Target, a DUF2846 domain-containing protein from Anaeromyxobacter: MRGVATRALGAALRASLLAAALAGAAAQAGEPAAGAPPAGGQARPRPPRATAAAEAARWHARHGHYFERNWGVDVVGVRRVSSGYMLRFNYRVVDPGRAAALTDRKVRPYLIDEATHTALAVPAMENVGELRQVAPLEPNRTYFMIFGNPGGLVRKGGHVTLVIGNFRAEGLVVD

Starting binder, an 80-residue minibinder: MKKMTEKELEALLKKFKKTAKEFVETFLKAKKIEDKNSEEAQDLQVRFQELLDQLQKMAVAFAIDGTFQKGMDVVDEVFD

A model of the two together, with the target as the first chain:
């Protein structure tokens, strides 16, 4: 282990574990398993009429030019990662000046699962600076955000709304 | 509320320590990546968050068991 960065990581980890322990112990004492998503991560079949990729392409054809014109980004999509327990949003910067609004550190992004209205937050410790994507934004580069998906709530073919302050992208199809 | 046996606690602490070491290793690998937007950097950040989630769940288990400080001693060990 070397350097100031790993000591800062250790301090941040300890703080995160204490916060989780306090929240988890309180939930255990007062709420028997009711903190799970309404579906409990249950695999209810959702056979889409088309593949998730085809639906995502139609979404982009319908809506992509709006986000490019008004927000300076090409919305690439949302996909399942970590065996479905996280979601990754990718966007390509077209106009860095307009796209800078998506990276405002004072605004926390979230996804809304449209089926259950459950909000999905960025994971803890997203502010560890050594892992952060480099600013300022560069044109024609792809950037990402990661969101928790507890219990695999949102499945392939599901629909989410991305909210970042005034930025709102509805009906994003999870691949 | 069922407390862990000494054997179960020892096994969990061992798993917790291994996971914490992987967490640090993943951080260090990600730190070395020059392009933080690359697919490799994205994959490492996903793995970092996976490991954090696992550590948090184990810390909750320690807290419910009344052994949270033993978990924190392991963190101190790993980061020393």
């Amino acid at each position: 282990m070397r350097g100031v960065a790993t000591r800062a990581l250790g301090a941040a980890l300890r703080a995160s574990l204490l916060a989780a322990a306090l929240a988890g112990a309180a939930a255990q004492a007062g709420e028997p398993a009711a903190g799970a998503p309404p579906a409990g991560g249950q695999a209810r079949p959702r056979p889409p009429r088309a593949t998730a990729a085809a639906e995502a392409a139609r979404w982009h054809a319908r809506h992509g030019h709006y986000f490019e014109r008004n927000w300076g980004v090409d919305v690439v999509g949302v996909r399942r990662v970590s065996s479905g327990y996280m979601l990754r949003f990718n966007y390509r910067v077209v106009d860095p000046g307009r796209a800078a609004a998506l990276t405002d550190r004072k605004v926390r992004p979230y996804l809304i699962d449209e089926a259950t209205h459950t909000a999905l937050a960025v994971p803890a410790m997203e502010n560890v600076g050594e892992l952060r994507q480099v600013a300022p934004l560069e044109p024609n580069r792809t950037y990402f955000m990661i969101f928790g998906n507890p219990g695999g709530l949102v499945r392939k073919g599901g629909h989410v709304t991305l909210v970042i302050g005034n930025f709102r992208a509805e009906g994003l199809v999870v691949d | 509320m069922k407390k862990m046996t000494e054997k179960e606690l020892e096994a969990l602490l061992k798993k917790f320590k291994k996971t914490a070491k992987e967490f640090v290793e993943t951080f260090l690998k990600a730190k070395k990546i020059e392009d933080k937007n690359s697919e490799e950097a994205q994959d490492l950040q996903v793995r970092f968050q996976e490991l954090l989630d696992q550590l948090q769940k184990m810390a909750v288990a320690f807290a419910i068991d009344g052994t949270f400080q033993k978990g924190m001693d392991v963190v101190d060990e790993v980061f020393d």

The site on the target combines a helical stretch from R2 to Q28, strand residues including V81, Y85, M86, R88, Y143, F144 and I146, and a loop running from P123 to Q133. The binder meets it with three helices and the loop between the first two. All structures and binding effects described here are computed, not measured. Edits are always to binder residues.

## Positions 16, 36 and 37

Binder F16 in helix 1 rests on target L17. In the binder's loop, K36 hydrogen-bonds to the backbone of target E130 and lies against R132 and V134, while N37 touches target Q133 and Y143. What do F16→I, K36→R and N37→L do together?

Predicted binding is much weaker, and the starting design stays. The mutant cannot be placed reliably on the target, so there are no new contacts to read and no way to single out an edit.

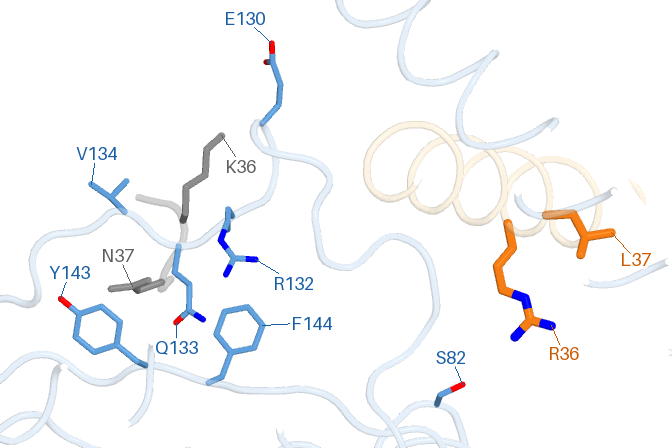
K36→R and N37→L laid onto the earlier design's pose near target E130, R132, Q133 and Y143, with old side chains gray, new ones orange and target residues blue. These views use one predicted model apiece and draw its polar contacts as dashes; the discussion ignores those that don't recur across predictions.

## Positions 28, 30 and 79

In binder helix 1, L28 grazes target T6 and A30 touches target L131. F79 in helix 3 covers target T6, L9, G10 and L13. How does a mutant with L28→S, A30→I and F79→H fare?

Predicted binding is about the same, and the edits are dropped. S28 makes no lasting contact, I30 still meets L131, and H79 keeps its partners except L13. These positions may be tolerant, or gains and losses may cancel.

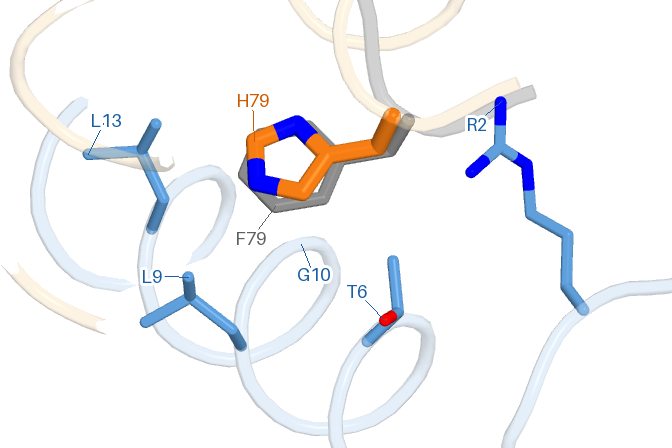
F79→H beside target T6, L9, G10 and L13.

## Position 37

What happens when N37→A alone shortens the binder loop residue that touches target Q133 and Y143?

Predicted binding becomes much weaker, again with no dependable pose, so N37 stays. Its light contacts do not explain so large an effect. Asparagine can support backbone turns through its shape and polar amide, so it may hold this loop in position. Its loss could also account for the first mutant's result.

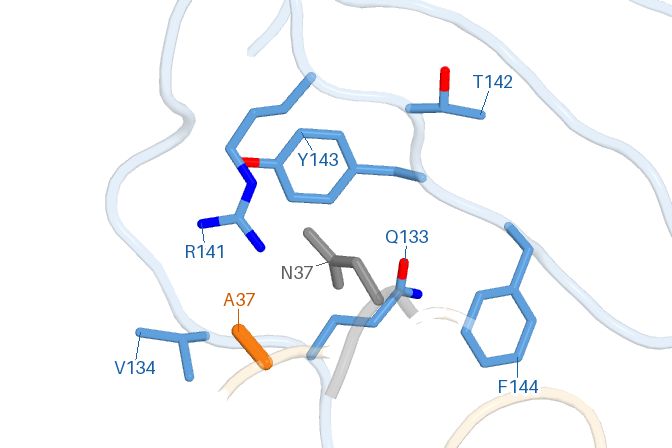
N37→A laid onto the earlier design's pose, near target Q133, R141 and Y143.

## Position 53

Binder D53 in helix 2 has no consistent contact with the target. What follows from reversing its charge with D53→R?

Predicted binding is stronger, and this mutant becomes the best design so far. R53 lies against target Y85, although binder Q42 loses its hydrogen bond to target R88. Arginine's long chain and flat guanidinium suit an aromatic surface, and it probably helps by reaching a ring that aspartate is too short to use.

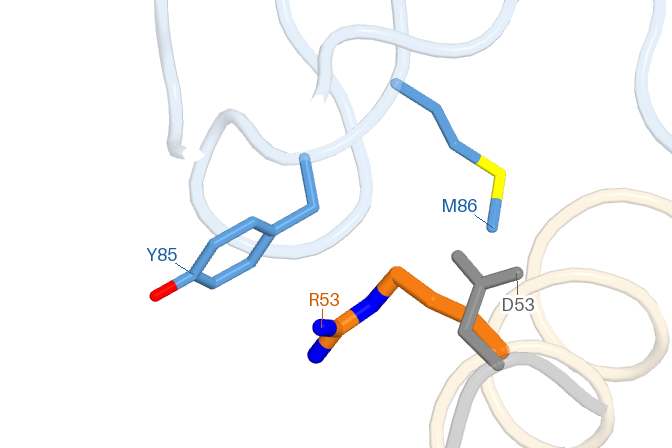
D53→R beside target Y85 and M86.

## Positions 46, 64 and 68

In binder helix 2, V46 touches target V81 and I146, and I64 touches target Q28. F68 in helix 3 sits on target L17, L18 and A21. What is the effect of V46→I, I64→Y and F68→Y?

The mutant is predicted to bind more strongly, and all three edits are carried forward. I46 keeps the same hydrophobic partners. Y64 stays on Q28 and hydrogen-bonds to the backbone of target G24, while Y68 bonds to the L18 backbone and keeps A21. Fuller packing or the new bonds may outweigh losses elsewhere, including the salt bridge from binder D43 to target R88, but no edit can be credited alone.

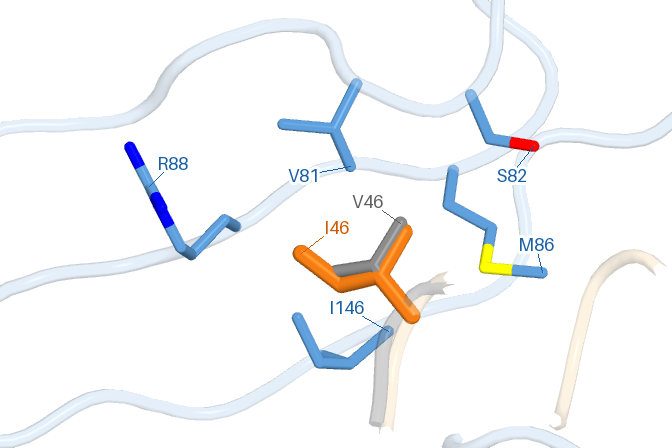
V46→I near target V81, M86 and I146.

## Position 45

Binder Q45 in helix 2 now touches only target F144. How does Q45→Y change matters?

Predicted binding strengthens, making this the best design so far. Y45 contacts target E126, L131, R132, F144 and I146 and hydrogen-bonds to the E126 backbone. Nearby, binder Q49 gains a bond to the backbone of target M125. The ring likely fills a largely hydrophobic space between the target's loop and strand, with its hydroxyl anchoring it to the loop.

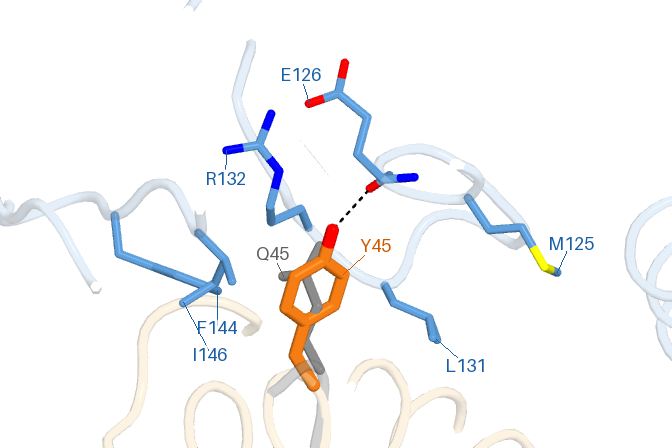
Q45→Y among target E126, L131, R132, F144 and I146.

## Position 49

Binder Q49 in helix 2 lies against target M86 and P123 and makes that bond to the M125 backbone. What comes of Q49→F?

The result is weaker predicted binding, and Q49 stays. F49 touches M86, P123, M125 and V128 but cannot form the hydrogen bond. The wider nonpolar contact apparently does not make up for leaving a backbone group without its partner.

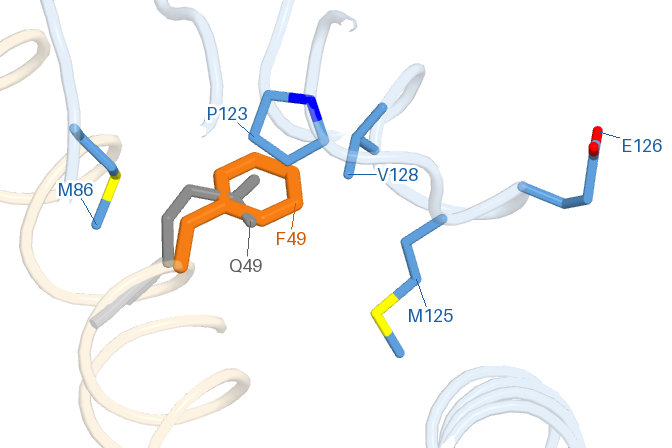
Q49→F near target M86, P123, M125 and V128.

## Position 37 again

In the best design so far, binder N37 touches target Y143. What does N37→V do?

Predicted binding is much weaker, no convincing pose emerges, and the edit is discarded. Leucine, alanine and valine differ in size, yet each accompanies the same outcome. That points to asparagine's polarity or backbone preferences more than its bulk.

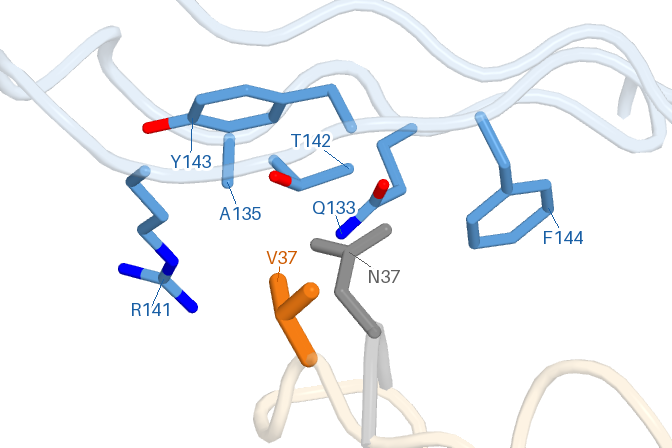
N37→V near target Q133, R141 and Y143.

## Position 49 again

How does Q49→I, a branched aliphatic replacement, compare with the glutamine that touches target M86 and P123 and bonds to M125?

It gives weaker predicted binding and is not kept. I49 retains M86 and P123 but loses the backbone bond. As with phenylalanine, packing alone seems insufficient here.

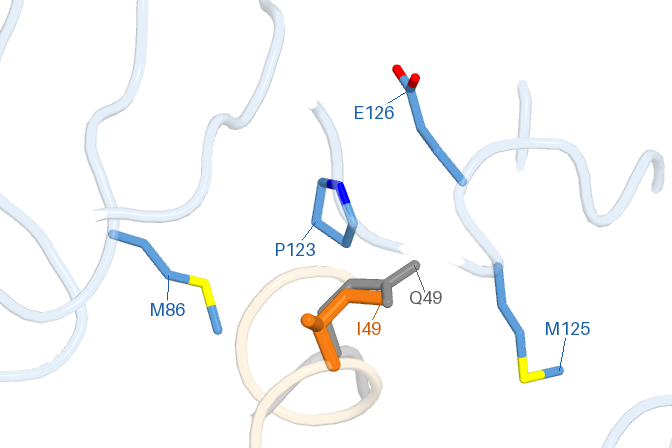
Q49→I near target M86, P123 and M125.

## Position 50

Binder E50 in helix 2 hydrogen-bonds to target S82. What is the effect of E50→T?

Predicted binding is essentially unchanged, and E50 remains. T50 also bonds to S82, which suggests that a polar partner is enough and the negative charge is dispensable.

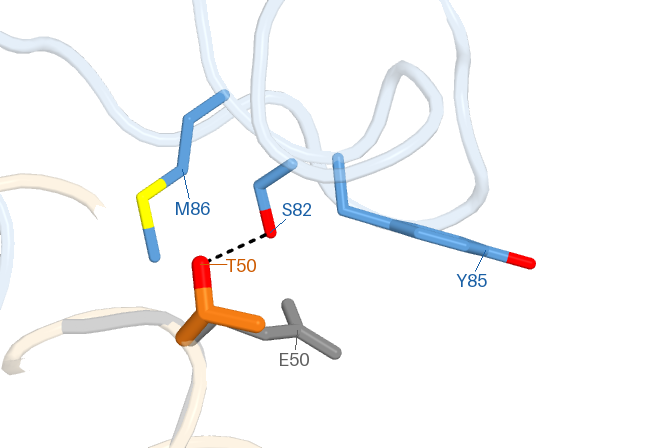
E50→T near target S82, Y85 and M86.

## Position 68

Binder Y68 bonds to the backbone of target L18 and touches A21. What happens when Y68→F removes its hydroxyl?

There is little difference in predicted binding, so Y68 stays. F68 gives up the bond and rests on target L17, L18 and A21. Either ring appears to serve, which suggests that the earlier three-edit gain owes more to I46, Y64 or both.

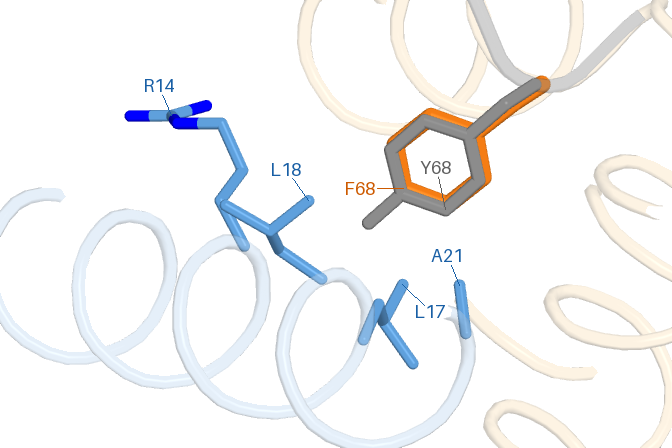
Y68→F beside target L17, L18 and A21.

## Positions 36, 59 and 64

Binder K36 now lies along target L131, R132 and Q133, and A59 in helix 2 touches target L17. Y64 contacts and hydrogen-bonds to both target G24 and Q28. How do K36→M, A59→M and Y64→F fare?

Much weaker binding is predicted, and none is kept. M36 retains only L131, M59 still meets L17, and F64 touches Q28 without either bond. The backbone bonds from binder Q49 and Y68 also disappear. Lost polar anchoring is a plausible cause, though crowding by M59 cannot be excluded.

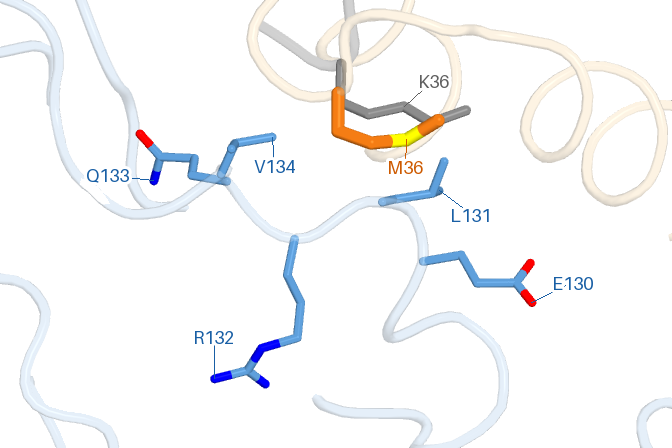
K36→M near target L131, R132 and Q133.

## An acid at position 49

Q49→E keeps the shape of the binder side chain that touches target M86 and P123 and bonds to M125, but adds a negative charge. What results?

Predicted binding is much weaker, and Q49 is retained. E49 still touches M86 and P123, but the M125 bond is gone. Glutamine can donate a hydrogen bond to a backbone carbonyl, which charged glutamate, isoleucine and phenylalanine cannot. A charge in nonpolar surroundings may explain why glutamate costs the most.

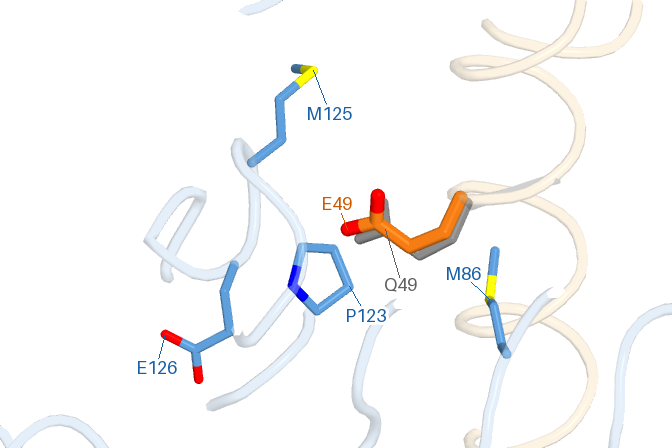
Q49→E near target M86, P123, M125 and E126.

## Positions 27, 48 and 53

Binder F27 in helix 1 contacts target A5, L9, V128, G129 and L131. In helix 2, F48 touches target L9 and L131, and R53 lies on target Y85. What do F27→R, F48→W and R53→L do?

Together they weaken predicted binding and are set aside. R27 forms a salt bridge with target E130 but loses A5, V128 and G129. W48 trades L9 for M125, L53 trades Y85 for M86, and binder Q49 loses its backbone bond. The salt bridge probably cannot repay the disturbed packing, though the edits' shares are unknown.

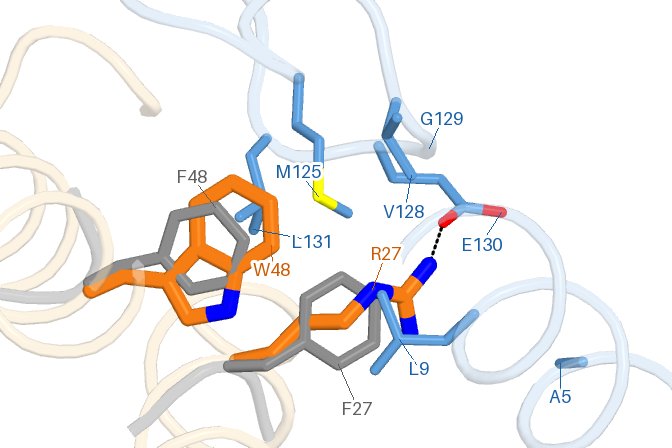
F27→R and F48→W near target L9, M125, E130 and L131.

## Positions 36, 64 and 72

Binder K36 runs along target L131 to Q133, Y64 bonds to target G24 and Q28, and M72 in helix 3 touches target L17. What follows from K36→R, Y64→H and M72→F?

This mutant has weaker predicted binding and is not adopted. R36 bonds to the backbone of target E130 but leaves Q133, H64 keeps Q28 but loses G24, and F72 adds target R14. Binder Q49 again loses its bond to target M125. The lost backbone bonds may outweigh the new contacts.

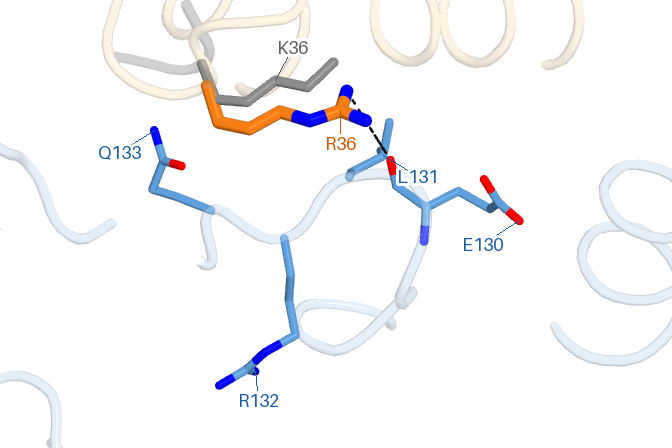
K36→R near target E130, L131, R132 and Q133.

## Positions 36, 45 and 46

Binder K36 contacts target L131 to Q133, Y45 bonds to target E126 while filling the space beside F144, and I46 touches target V81 and I146. How do K36→L, Y45→W and I46→L fare?

Predicted binding ends up much weaker, and the edits are dropped. L36 only brushes the target, while L46 keeps its partners. W45 loses the E126 bond along with R132 and F144, and binder Q49 loses its bond too. A looser hold on the target's loop is the likely cause, without any one edit being isolated.

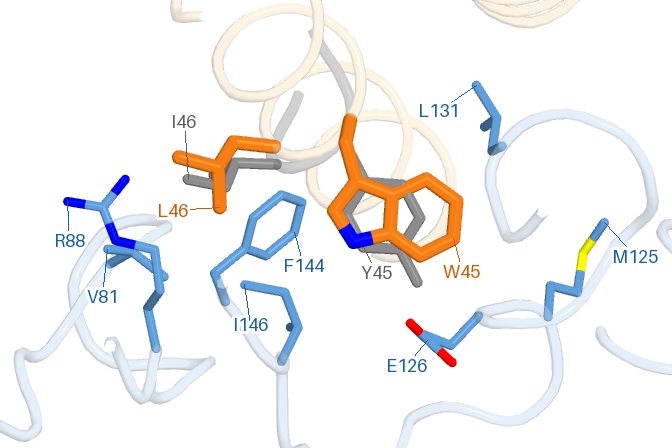
Y45→W and I46→L near target V81, E126, L131, F144 and I146.

## The final design

The best design overall carries Q45→Y, V46→I, D53→R, I64→Y and F68→Y, and is predicted to bind much more strongly than the start.

Its sequence: MKKMTEKELEALLKKFKKTAKEFVETFLKAKKIEDKNSEEAQDLYIRFQELLRQLQKMAVAFAYDGTYQKGMDVVDEVFD

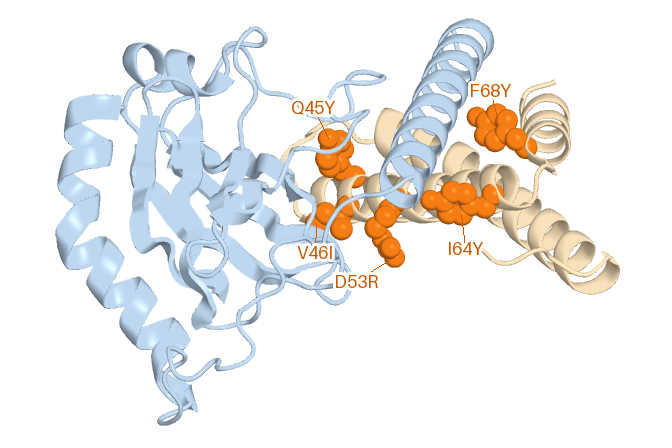
The whole final complex, with the target pale blue, the binder pale orange and side chains that differ from the start as orange spheres.

## What this target wants

The predictions favor a binder that pairs hydrophobic packing with hydrogen bonds to the backbone of the target's loop. The clearest preferences are binder Y45, which fills the space by target L131, F144 and I146 and bonds to E126, and Q49, whose neutral amide bonds to target M125. Binder position 53 favors arginine over aspartate, reaching target Y85, and position 37 favors asparagine, perhaps for loop shape.

Binder F23, F27 and F48 cover the nonpolar patch around target L9, I46 meets target V81 and I146, Y64 bonds to the target helix, and K36 lines the target loop. These are worth keeping, though none is tested alone. Binder position 50 accepts glutamate or threonine, and position 68 tyrosine or phenylalanine.

The predictions argue against nonpolar replacements at binder positions 37 and 49, an acid at 49, and combinations that add bulk or nonpolar contact at the expense of the bonds to the target's loop.